Designing a nanobody against a Methanobrevibacter protein adenylyltransferase

The surface covered by the starting nanobody centred on one helix of this protein adenylyltransferase, where aromatic and leucine side chains lay among acidic ones, beside a neighbouring strand. All structures and binding effects described here came from computed models rather than measurements.

The target: MIHKTQLSKSKNSNKRKQIAIDFANSLNNPEIEKIILFGSVARGEDNKDSDIDILIVTFNVDDDLMIEDEIYGKTFDILLETGEYLSVKMIDSEHYKRHINFSFYKNIEKDGVLIG

The starting nanobody: QVQLVESGGGLVQAGGSLRLSCTASGRTISGFPVAWFRQAPGKERDRVSAILHDGSFIWYHDSVKGRFTISRDNAKNTVYLQMNSLKPEDTAVYYCAAVDAPSDDDDEPELYWGQGTQVTVSS

Here is the predicted structure of the unmutated complex.
């Protein structure tokens, strides 16, 4: 679909969604299983006051401090460059699977957008 | 128009403490994220710490974690940096900056800087 492809790549796409995609593409940590954009930005209902809500699902690894330092350094830089705040939550894959039916994770499965 | 003024800098011996203040005038900064930076002689400006408008996110550079504490008092239009266990390596001009996110999605954010306050840590 030419129309669908152009909309996904045009400047008419949501600015906040593109910021989230760029953030996800900047991460190359092998401990990351997937990166999911959720909340109002994923639903296209965001405004200037909206956070950019991101869930990072990690493989079950013990060293979260290195991932956290990289992530929060990048969110600081993005905040300065764009004025947008990326609200990042991290969970391991087993926790995500066990809790898929809770309202929070159910909404992510319904409305979330895989970005990395 | 927002004007930021840093204060609280000075000369202190290693191991000592200082509390920096970043006070805004002209407009409230209660809705603005605020960050502290520092620039040592001959070095590029480094990130030190940041605090979101409501305090829900706080960031520290690894070199200051456990020694520095950022806080804000929105009623006083002021952000603080408490600096403990100071080292000679902390010697720099310290700047605060506030990020004004635009009301229009197409506008770029405005970044307001203070003039800086000198911190000198002697051995």
């Amino acid at each position: 679909m030419i129309h669908k492809t152009q909309l996904s790549k045009s400047k008419n796409s949501n600015k906040r969604k593109q910021i989230a995609i760029d953030f996800a593409n900047s991460l190359n940590n092998p401990e990351i299983e997937k990166i999911i954009l959720f909340g109002s930005v994923a639903r296209g209902e965001d405004n200037k006051d909206s956070d950019i809500d991101i869930l990072i699902v990690t493989f079950n690894v013990d060293d979260d401090l290195m991932i956290e330092d990289e992530i929060y350094g990048k969110t600081f830089d993005i905040l300065l460059e764009t004025g947008e705040y990326l609200s990042v939550k991290m969970i391991d894959s087993e926790h995500y699977k066990r809790h898929i039916n809770f309202s929070f994770y159910k909404n992510i499965e319904k409305d979330g957008v895989l970005i990395g | 128009q927002v004007q930021l003024v840093e204060s609280g800098g000075g000369l202190v011996q290693a191991g000592g403490s200082l509390r920096l203040s970043c006070t805004a005038s002209g407009r409230t900064i209660s809705g603005f994220p605020v960050a502290w930076f520092r620039q040592a002689p001959g070095k590029e400006r480094d990130r030190v710490s940041a605090i979101l408008h409501d305090g829900s996110f706080i960031w520290y550079h690894d070199s200051v974690k456990g020694r520095f504490t950022i806080s804000r008092d929105n009623a006083k239009n002021t952000v603080y940096l408490q600096m403990n266990s100071l080292k000679p390596e902390d010697t720099a001009v310290y700047y605060c900056a506030a990020v004004d996110a635009p009301s229009d999605d197409d506008d770029e954010p405005e970044l307001y800087w203070g003039q800086g306050t000198q911190v000198t840590v002697s051995s």

Numbering runs sequentially along each chain, without an antibody scheme. At the outset, the binder's CDR1 and CDR2 rested on target Tyr72, Phe76, Leu79 and Tyr85. Its framework residues Arg47 and Lys65 formed salt bridges with target Asp77 and Asp69, respectively. Each trial mutated the current lead, initially this design, and was compared with it.

The first trial combined P33F in CDR1 with V99I and A101W in CDR3. Pro33 lay against target Leu79, while Val99 and Ala101 only grazed the surface around target Gly83. When these were introduced, predicted binding was weakened. No reliable pose emerged; perhaps three larger side chains were too much to accommodate.

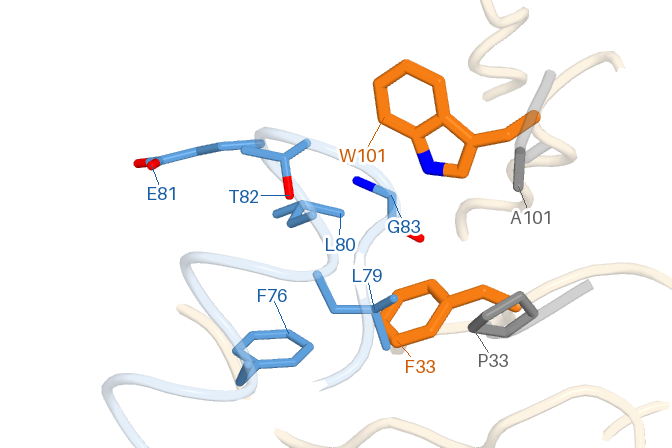
A101W and P33F near target Leu79 and Gly83, with old side chains gray, new ones orange and target residues blue. Here and below, any dashes link polar atoms that lie close in one sampled model; only those that persist from model to model count as bonds in the text.

Trial 2 made A101V, P102E, S103T and L111F, at CDR3 positions that brushed target Gly83, Lys48 and Leu80. Incorporating them was predicted to reduce affinity. The binder could not be placed with confidence, and the slight original contacts offered no explanation.

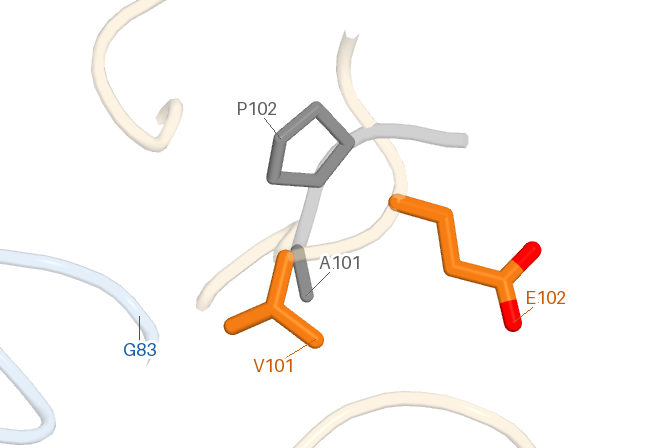
A101V and P102E near target Gly83.

Trial 3 brought F57V in CDR2 together with D107E and E110Y in CDR3. Phe57 sat against target Tyr72 and Tyr85, Asp107 skimmed Lys15, and Glu110 had no steady partner. In this variant the modelled interaction was strengthened, and it became the current lead. The pose shifted: Val57 met target Tyr72 and Phe76, Glu107 made a backbone hydrogen bond to Lys48, and Tyr110 lay against Lys4 and Gln6. Binder Glu108 also hydrogen-bonded to that glutamine. Engaging the target's N-terminal strand probably helped, though no mutation could be credited alone.

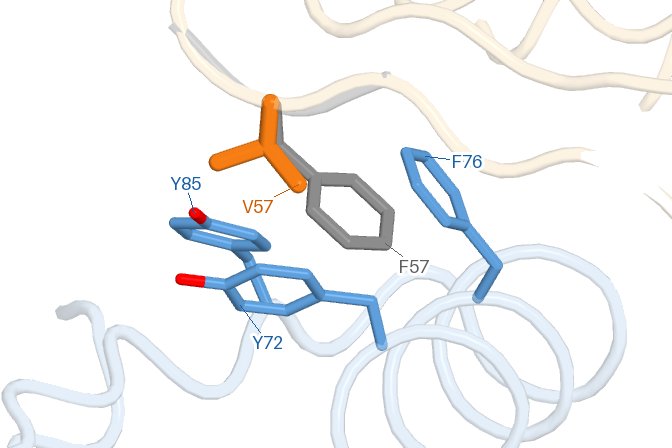
F57V among target Tyr72, Phe76 and Tyr85, with the old binder laid onto the new pose.

Trial 4 added T28S, P33A, A101V and P109V. Thr28 had no stable contact, Pro33 rested on target Leu79, and Ala101 grazed Lys9 and Gly83. Pro109 lay against target Leu7 and Lys9, pairing its backbone with Leu7. The variant was a stronger predicted binder and took over as the current lead. Val109 kept the proline's contacts, Ala33 eased away from target Leu79, and Val101 reached Leu79 and Tyr85. Valine plausibly added hydrophobic contact at 101 and suited the strand-like backbone at 109.

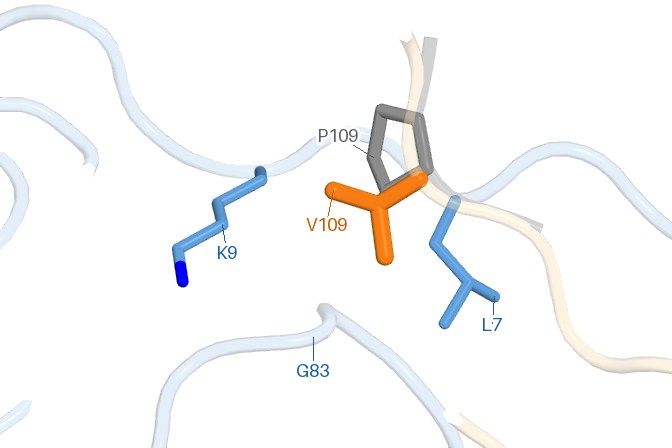
P109V beside target Leu7 and Lys9.

Trial 5 tried V57F, S103D and D105E. Val57 contacted target Tyr72 and Phe76, Ser103 lightly touched Lys9 and Asp49, and Asp105 had a backbone hydrogen bond to Asp49. These mutations greatly weakened predicted binding, leaving no dependable pose. The restored phenylalanine may not have fitted the shifted arrangement, and another acid near target Asp49 may have been repelled.

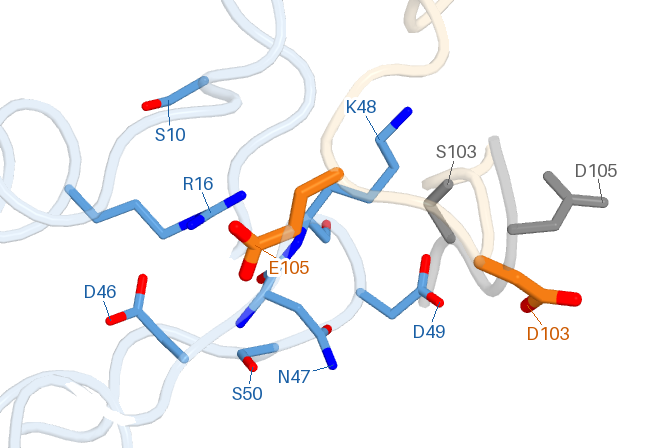
D105E and S103D near target Lys48 and Asp49, with the variant laid onto the earlier pose.

Trial 6 made V109D and Y110D, where the valine lay along target Leu7 and Lys9 and the tyrosine along Lys4 and Gln6. With these introduced, computed binding was much weaker. Asp109 formed a salt bridge with target Lys9, and Asp110 with Lys4, but the backbone pairing with Leu7 and the packing on Gln6 disappeared. Exposed salt bridges compete with water, and apparently could not replace a closely fitted strand.

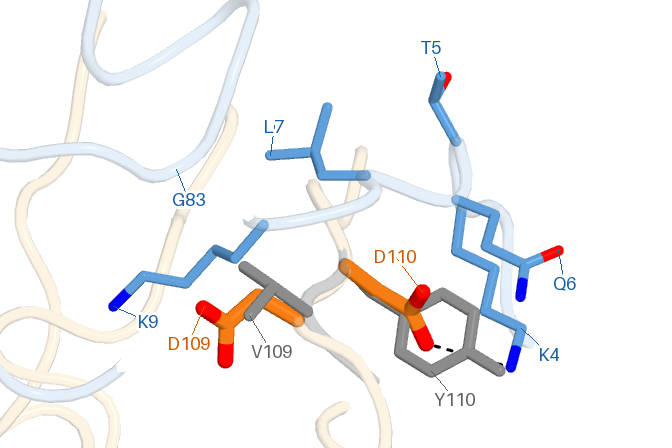
V109D and Y110D along target Lys4, Gln6, Leu7 and Lys9.

Trial 7 paired L52E in CDR2 with D106F in CDR3. Leu52 rested on target Tyr85, and Asp106 hardly reached Lys48. Incorporating them was expected to reduce affinity sharply. No trustworthy pose remained, possibly because a charge at 52 faced a largely hydrophobic patch.

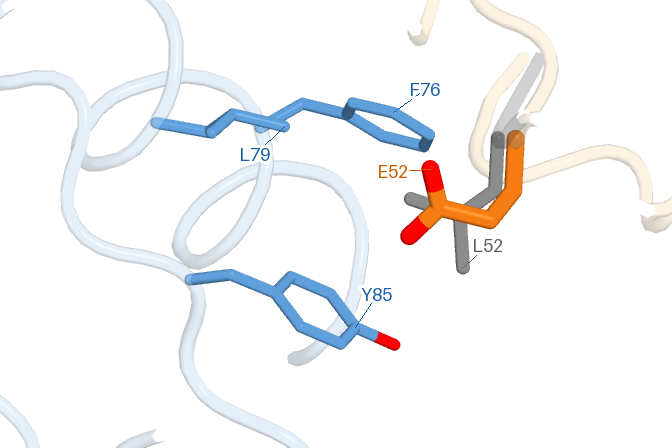
L52E near target Phe76, Leu79 and Tyr85, with the variant laid onto the earlier pose.

Trial 8 combined S103E, D105M and L111F. Ser103 and Asp105 adjoined target Asp49, while Leu111 paired its backbone with Thr5 and leaned on Leu7. The modelled interaction was greatly weakened, and its geometry was uncertain. A ring at 111 might have crowded the strand pairing, or Glu103 might have been repelled by target Asp49.

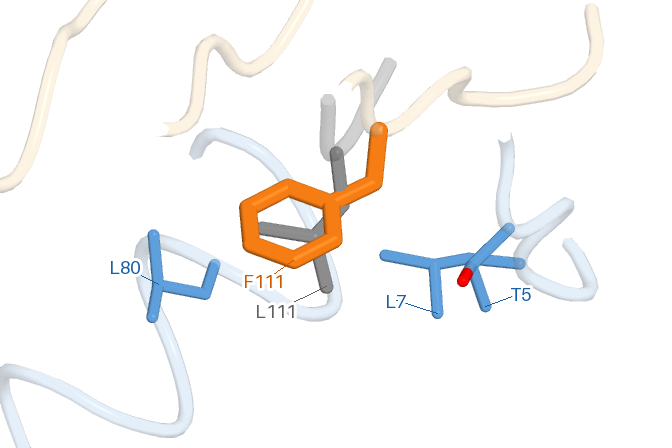
L111F near target Thr5, Leu7 and Leu80.

Trial 9 made V57L, S103L and Y110E. Val57 sat on target Tyr72 and Phe76, Ser103 brushed Lys9 and Asp49, and Tyr110 covered Lys4 and Gln6. This variant was a far weaker predicted binder, with no settled pose. Losing the tyrosine, as in trial 6, was a plausible cause.

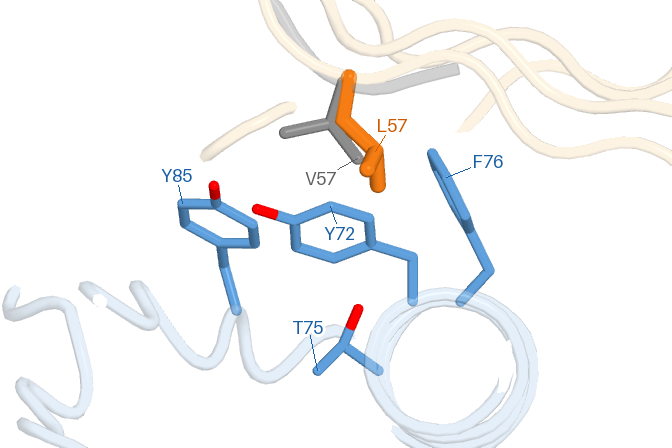
V57L near target Tyr72 and Phe76, with the variant laid onto the earlier pose.

Trial 10 moved a CDR3 proline along by one position, with P102A and S103P. Pro102 had skimmed target Asp49 and Asp51, and Ser103 had skimmed Lys9 and Asp49. The pair improved predicted binding and gave the new current lead. Yet Ala102 had no steady contact, Pro103 touched as lightly as the serine, and binder Val101 lost target Leu79. The contacts did not explain the gain; the proline may have favoured a useful loop shape.

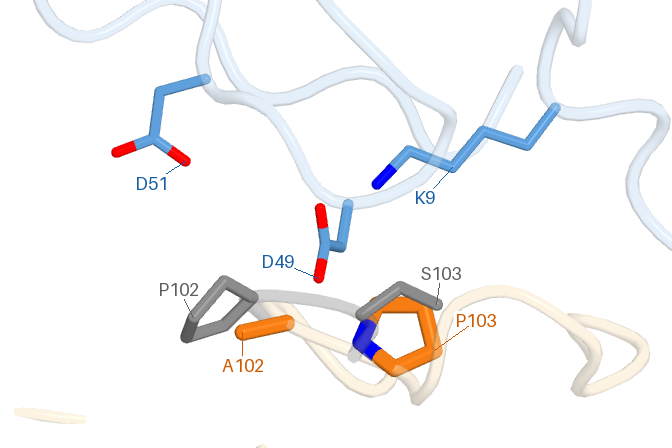
S103P and P102A near target Lys9, Asp49 and Asp51.

Trial 11 introduced L52A, L111A and Y112M. Leu52 contacted target Phe76 and Tyr85, Leu111 ran along Thr5 and Leu7, and Tyr112 lay on Ile2 and Lys4. With these mutations, predicted binding fell steeply, and no credible pose was found. Trimming hydrophobic surface from both the helix and strand contacts probably left too little support.

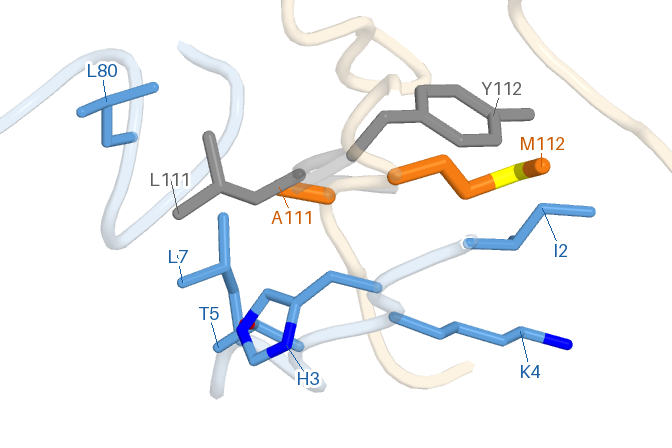
L111A and Y112M along target Ile2, Lys4, Thr5 and Leu7.

Trial 12 made V57L, V101A and V109P, replacing valines that touched target Tyr72 and Phe76, Tyr85, and Leu7 and Lys9, respectively. Incorporating them was predicted to reduce affinity. Leu57 and Pro109 kept the same partners, but Ala101 no longer reached target Tyr85. Binder Glu107 lost its bond to Lys48, although Trp113 gained one to Thr5. The shortened side chain at 101 was one likely contributor.

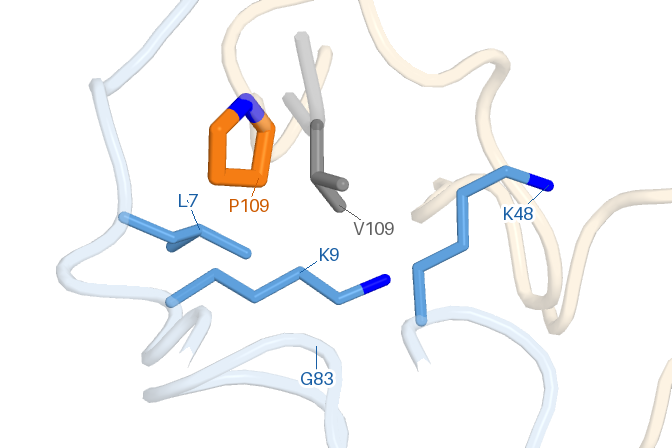
V109P beside target Leu7 and Lys9.

Trial 13 combined A50F, V101P, P103L and E108Q. Ala50, in CDR2, sat against target Phe76, Val101 met Tyr85, Pro103 grazed Lys9 and Asp49, and Glu108 hydrogen-bonded to Gln6. The computed interaction was severely weakened, with no reliable placement. A ring at 50 may have collided with target Phe76, and moving the proline again may have distorted CDR3.

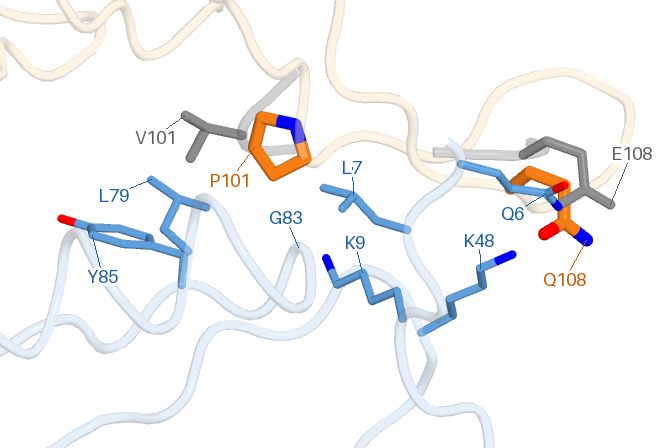
V101P and E108Q near target Tyr85 and Gln6, with the variant laid onto the earlier pose.

Trial 14 made V57L, V109P and Y110E. Val57 rested on target Tyr72 and Phe76, while Val109 and Tyr110 held the N-terminal strand. The variant was a much weaker predicted binder. Its pose shifted, taking Leu57 to target Tyr85 and Pro109 to Thr82; Glu110 found no steady partner, and binder Lys65 lost its salt bridge. Because trial 12 had kept the strand pairing with both V57L and V109P, suspicion fell on the loss of Tyr110.

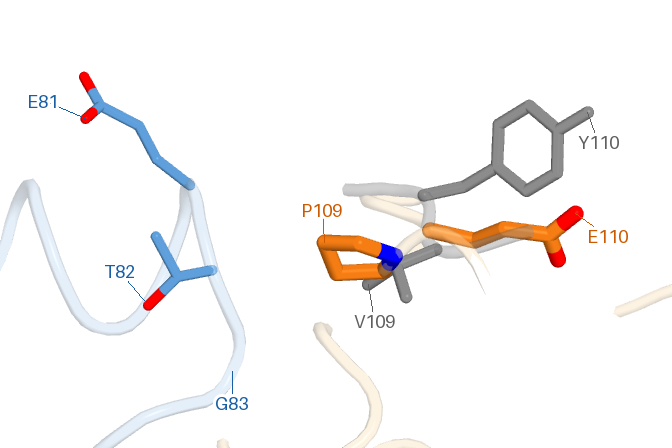
V109P and Y110E near target Thr82, with the old binder laid onto the new pose.

Trial 15 tried I29L, F32Y and L52Y. The two CDR1 residues had no steady target contact, and Leu52 touched target Phe76 and Tyr85. These mutations had essentially no effect on predicted binding, and the current lead stayed. Tyr52 kept both partners, reached target Leu79 and hydrogen-bonded to Thr75, while the CDR1 pair remained uninvolved. Position 52 evidently had room for a ring, though the added contacts brought no clear gain.

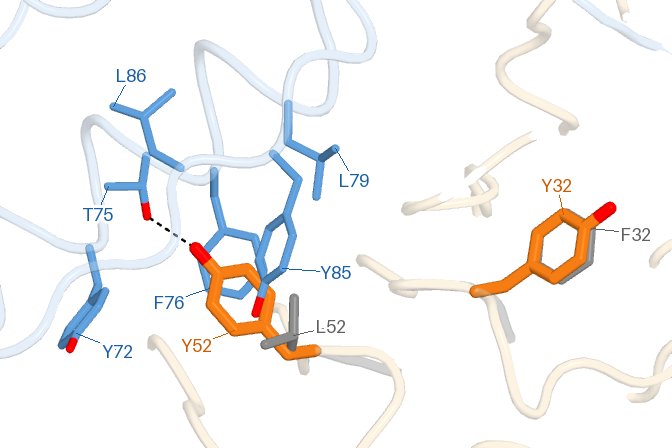
L52Y and F32Y, shown with target Thr75, Phe76, Leu79 and Tyr85.

Trial 16 brought together A33D, L52E and Y110W. Ala33 grazed target Leu79, Leu52 lay on Phe76 and Tyr85, and Tyr110 on Lys4 and Gln6. When they were introduced, predicted binding was greatly weakened and the pose became uncertain. Two acids facing the hydrophobic patch were a likely burden, though the tryptophan could also have contributed.

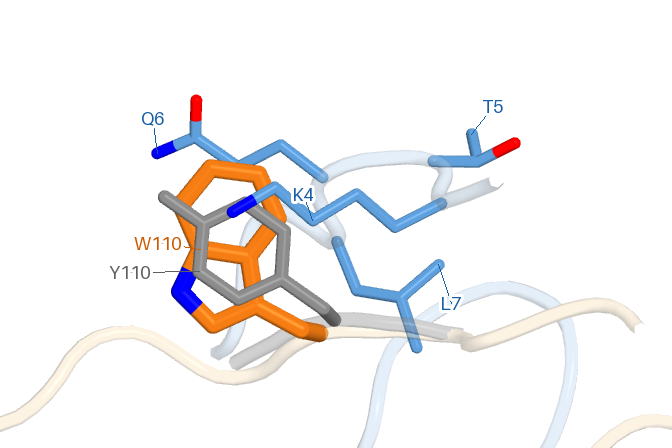
Y110W near target Lys4 and Gln6, with the variant laid onto the earlier pose.

Trial 17 made E108I, Y110W, L111F and Y112R, at residues that together lined the target from Ile2 to Leu7. Incorporating them was expected to cut affinity heavily. No convincing pose resulted. Isoleucine could not make the side-chain hydrogen bond to target Gln6, the larger rings may have crowded the strand, and arginine may have been repelled by Lys4.

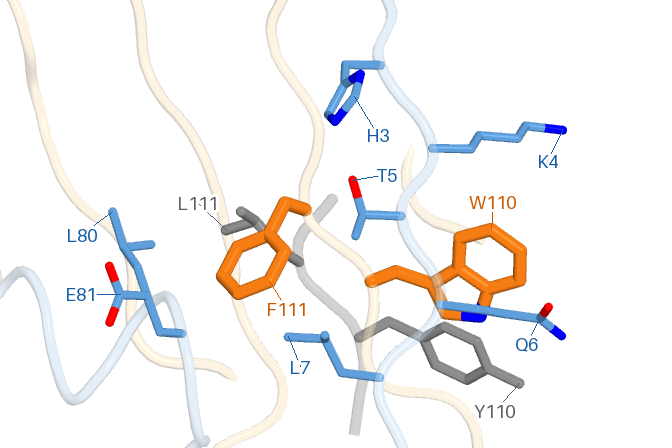
L111F and Y110W along target Lys4, Thr5, Gln6 and Leu7.

Trial 18 combined V57L, A102G, V109P and Y110E. Ala102 had no steady partner, Val57 met target Tyr72 and Phe76, and Val109 and Tyr110 lay along the N-terminal strand. The modelled interaction was much weakened. As in trial 14, the pose shifted, Pro109 moved to target Thr82 and Glu110 was left unengaged. Gly102 made a backbone hydrogen bond with target Gly83, which apparently could not make up for the lost strand contacts.

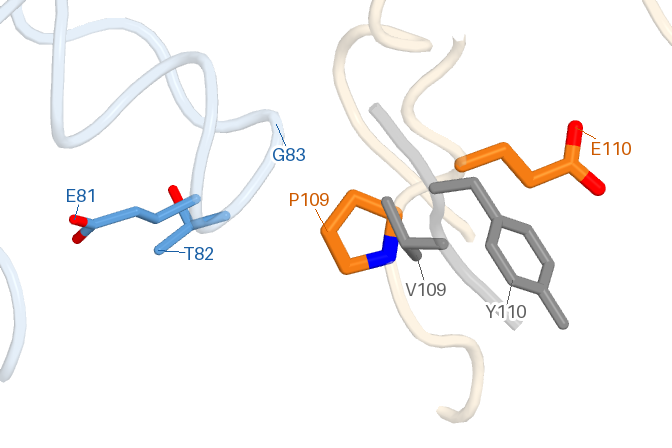
V109P and Y110E near target Thr82 and Gly83, with the old binder laid onto the new pose.

The best design was therefore that of trial 10, carrying T28S, P33A, F57V, A101V, P102A, S103P, D107E, P109V and E110Y. It had a confidently modelled interface and was predicted to bind far better than the start.

Its sequence: QVQLVESGGGLVQAGGSLRLSCTASGRSISGFAVAWFRQAPGKERDRVSAILHDGSVIWYHDSVKGRFTISRDNAKNTVYLQMNSLKPEDTAVYYCAAVDVAPDDDEEVYLYWGQGTQVTVSS

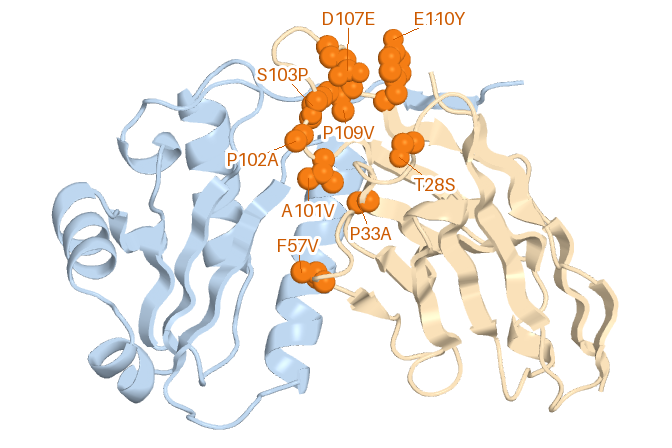
The whole final complex, with the target pale blue, the binder pale orange and side chains that differ from the start as orange spheres.

The predictions favoured a binder that held two surfaces at once. On the target's helix and neighbouring Tyr85, they favoured hydrophobic side chains of fitting size: small Ala50, Val57 and aromatic Trp59 around target Phe76, Phe37 on Leu80, Val99 on Leu79, and Val101 and leucine or tyrosine at 52 on Tyr85. Binder Arg47 and Lys65 supplied positive partners for target Asp77 and Asp69.

Along the target's N-terminal segment, they favoured backbone pairing of binder Val109, Leu111 and Trp113 with Leu7, Thr5 and His3, supported by tyrosines at 110 and 112, a hydrogen-bonding residue at 108 and a loop with proline at 103. They argued against acids at 33, 52, 109 and 110, even where salt bridges could form, and against added bulk at 50, 57 and 111 or trimming at 52, 101 and 111. Since every trial changed several residues, these preferences remained inferences from combinations.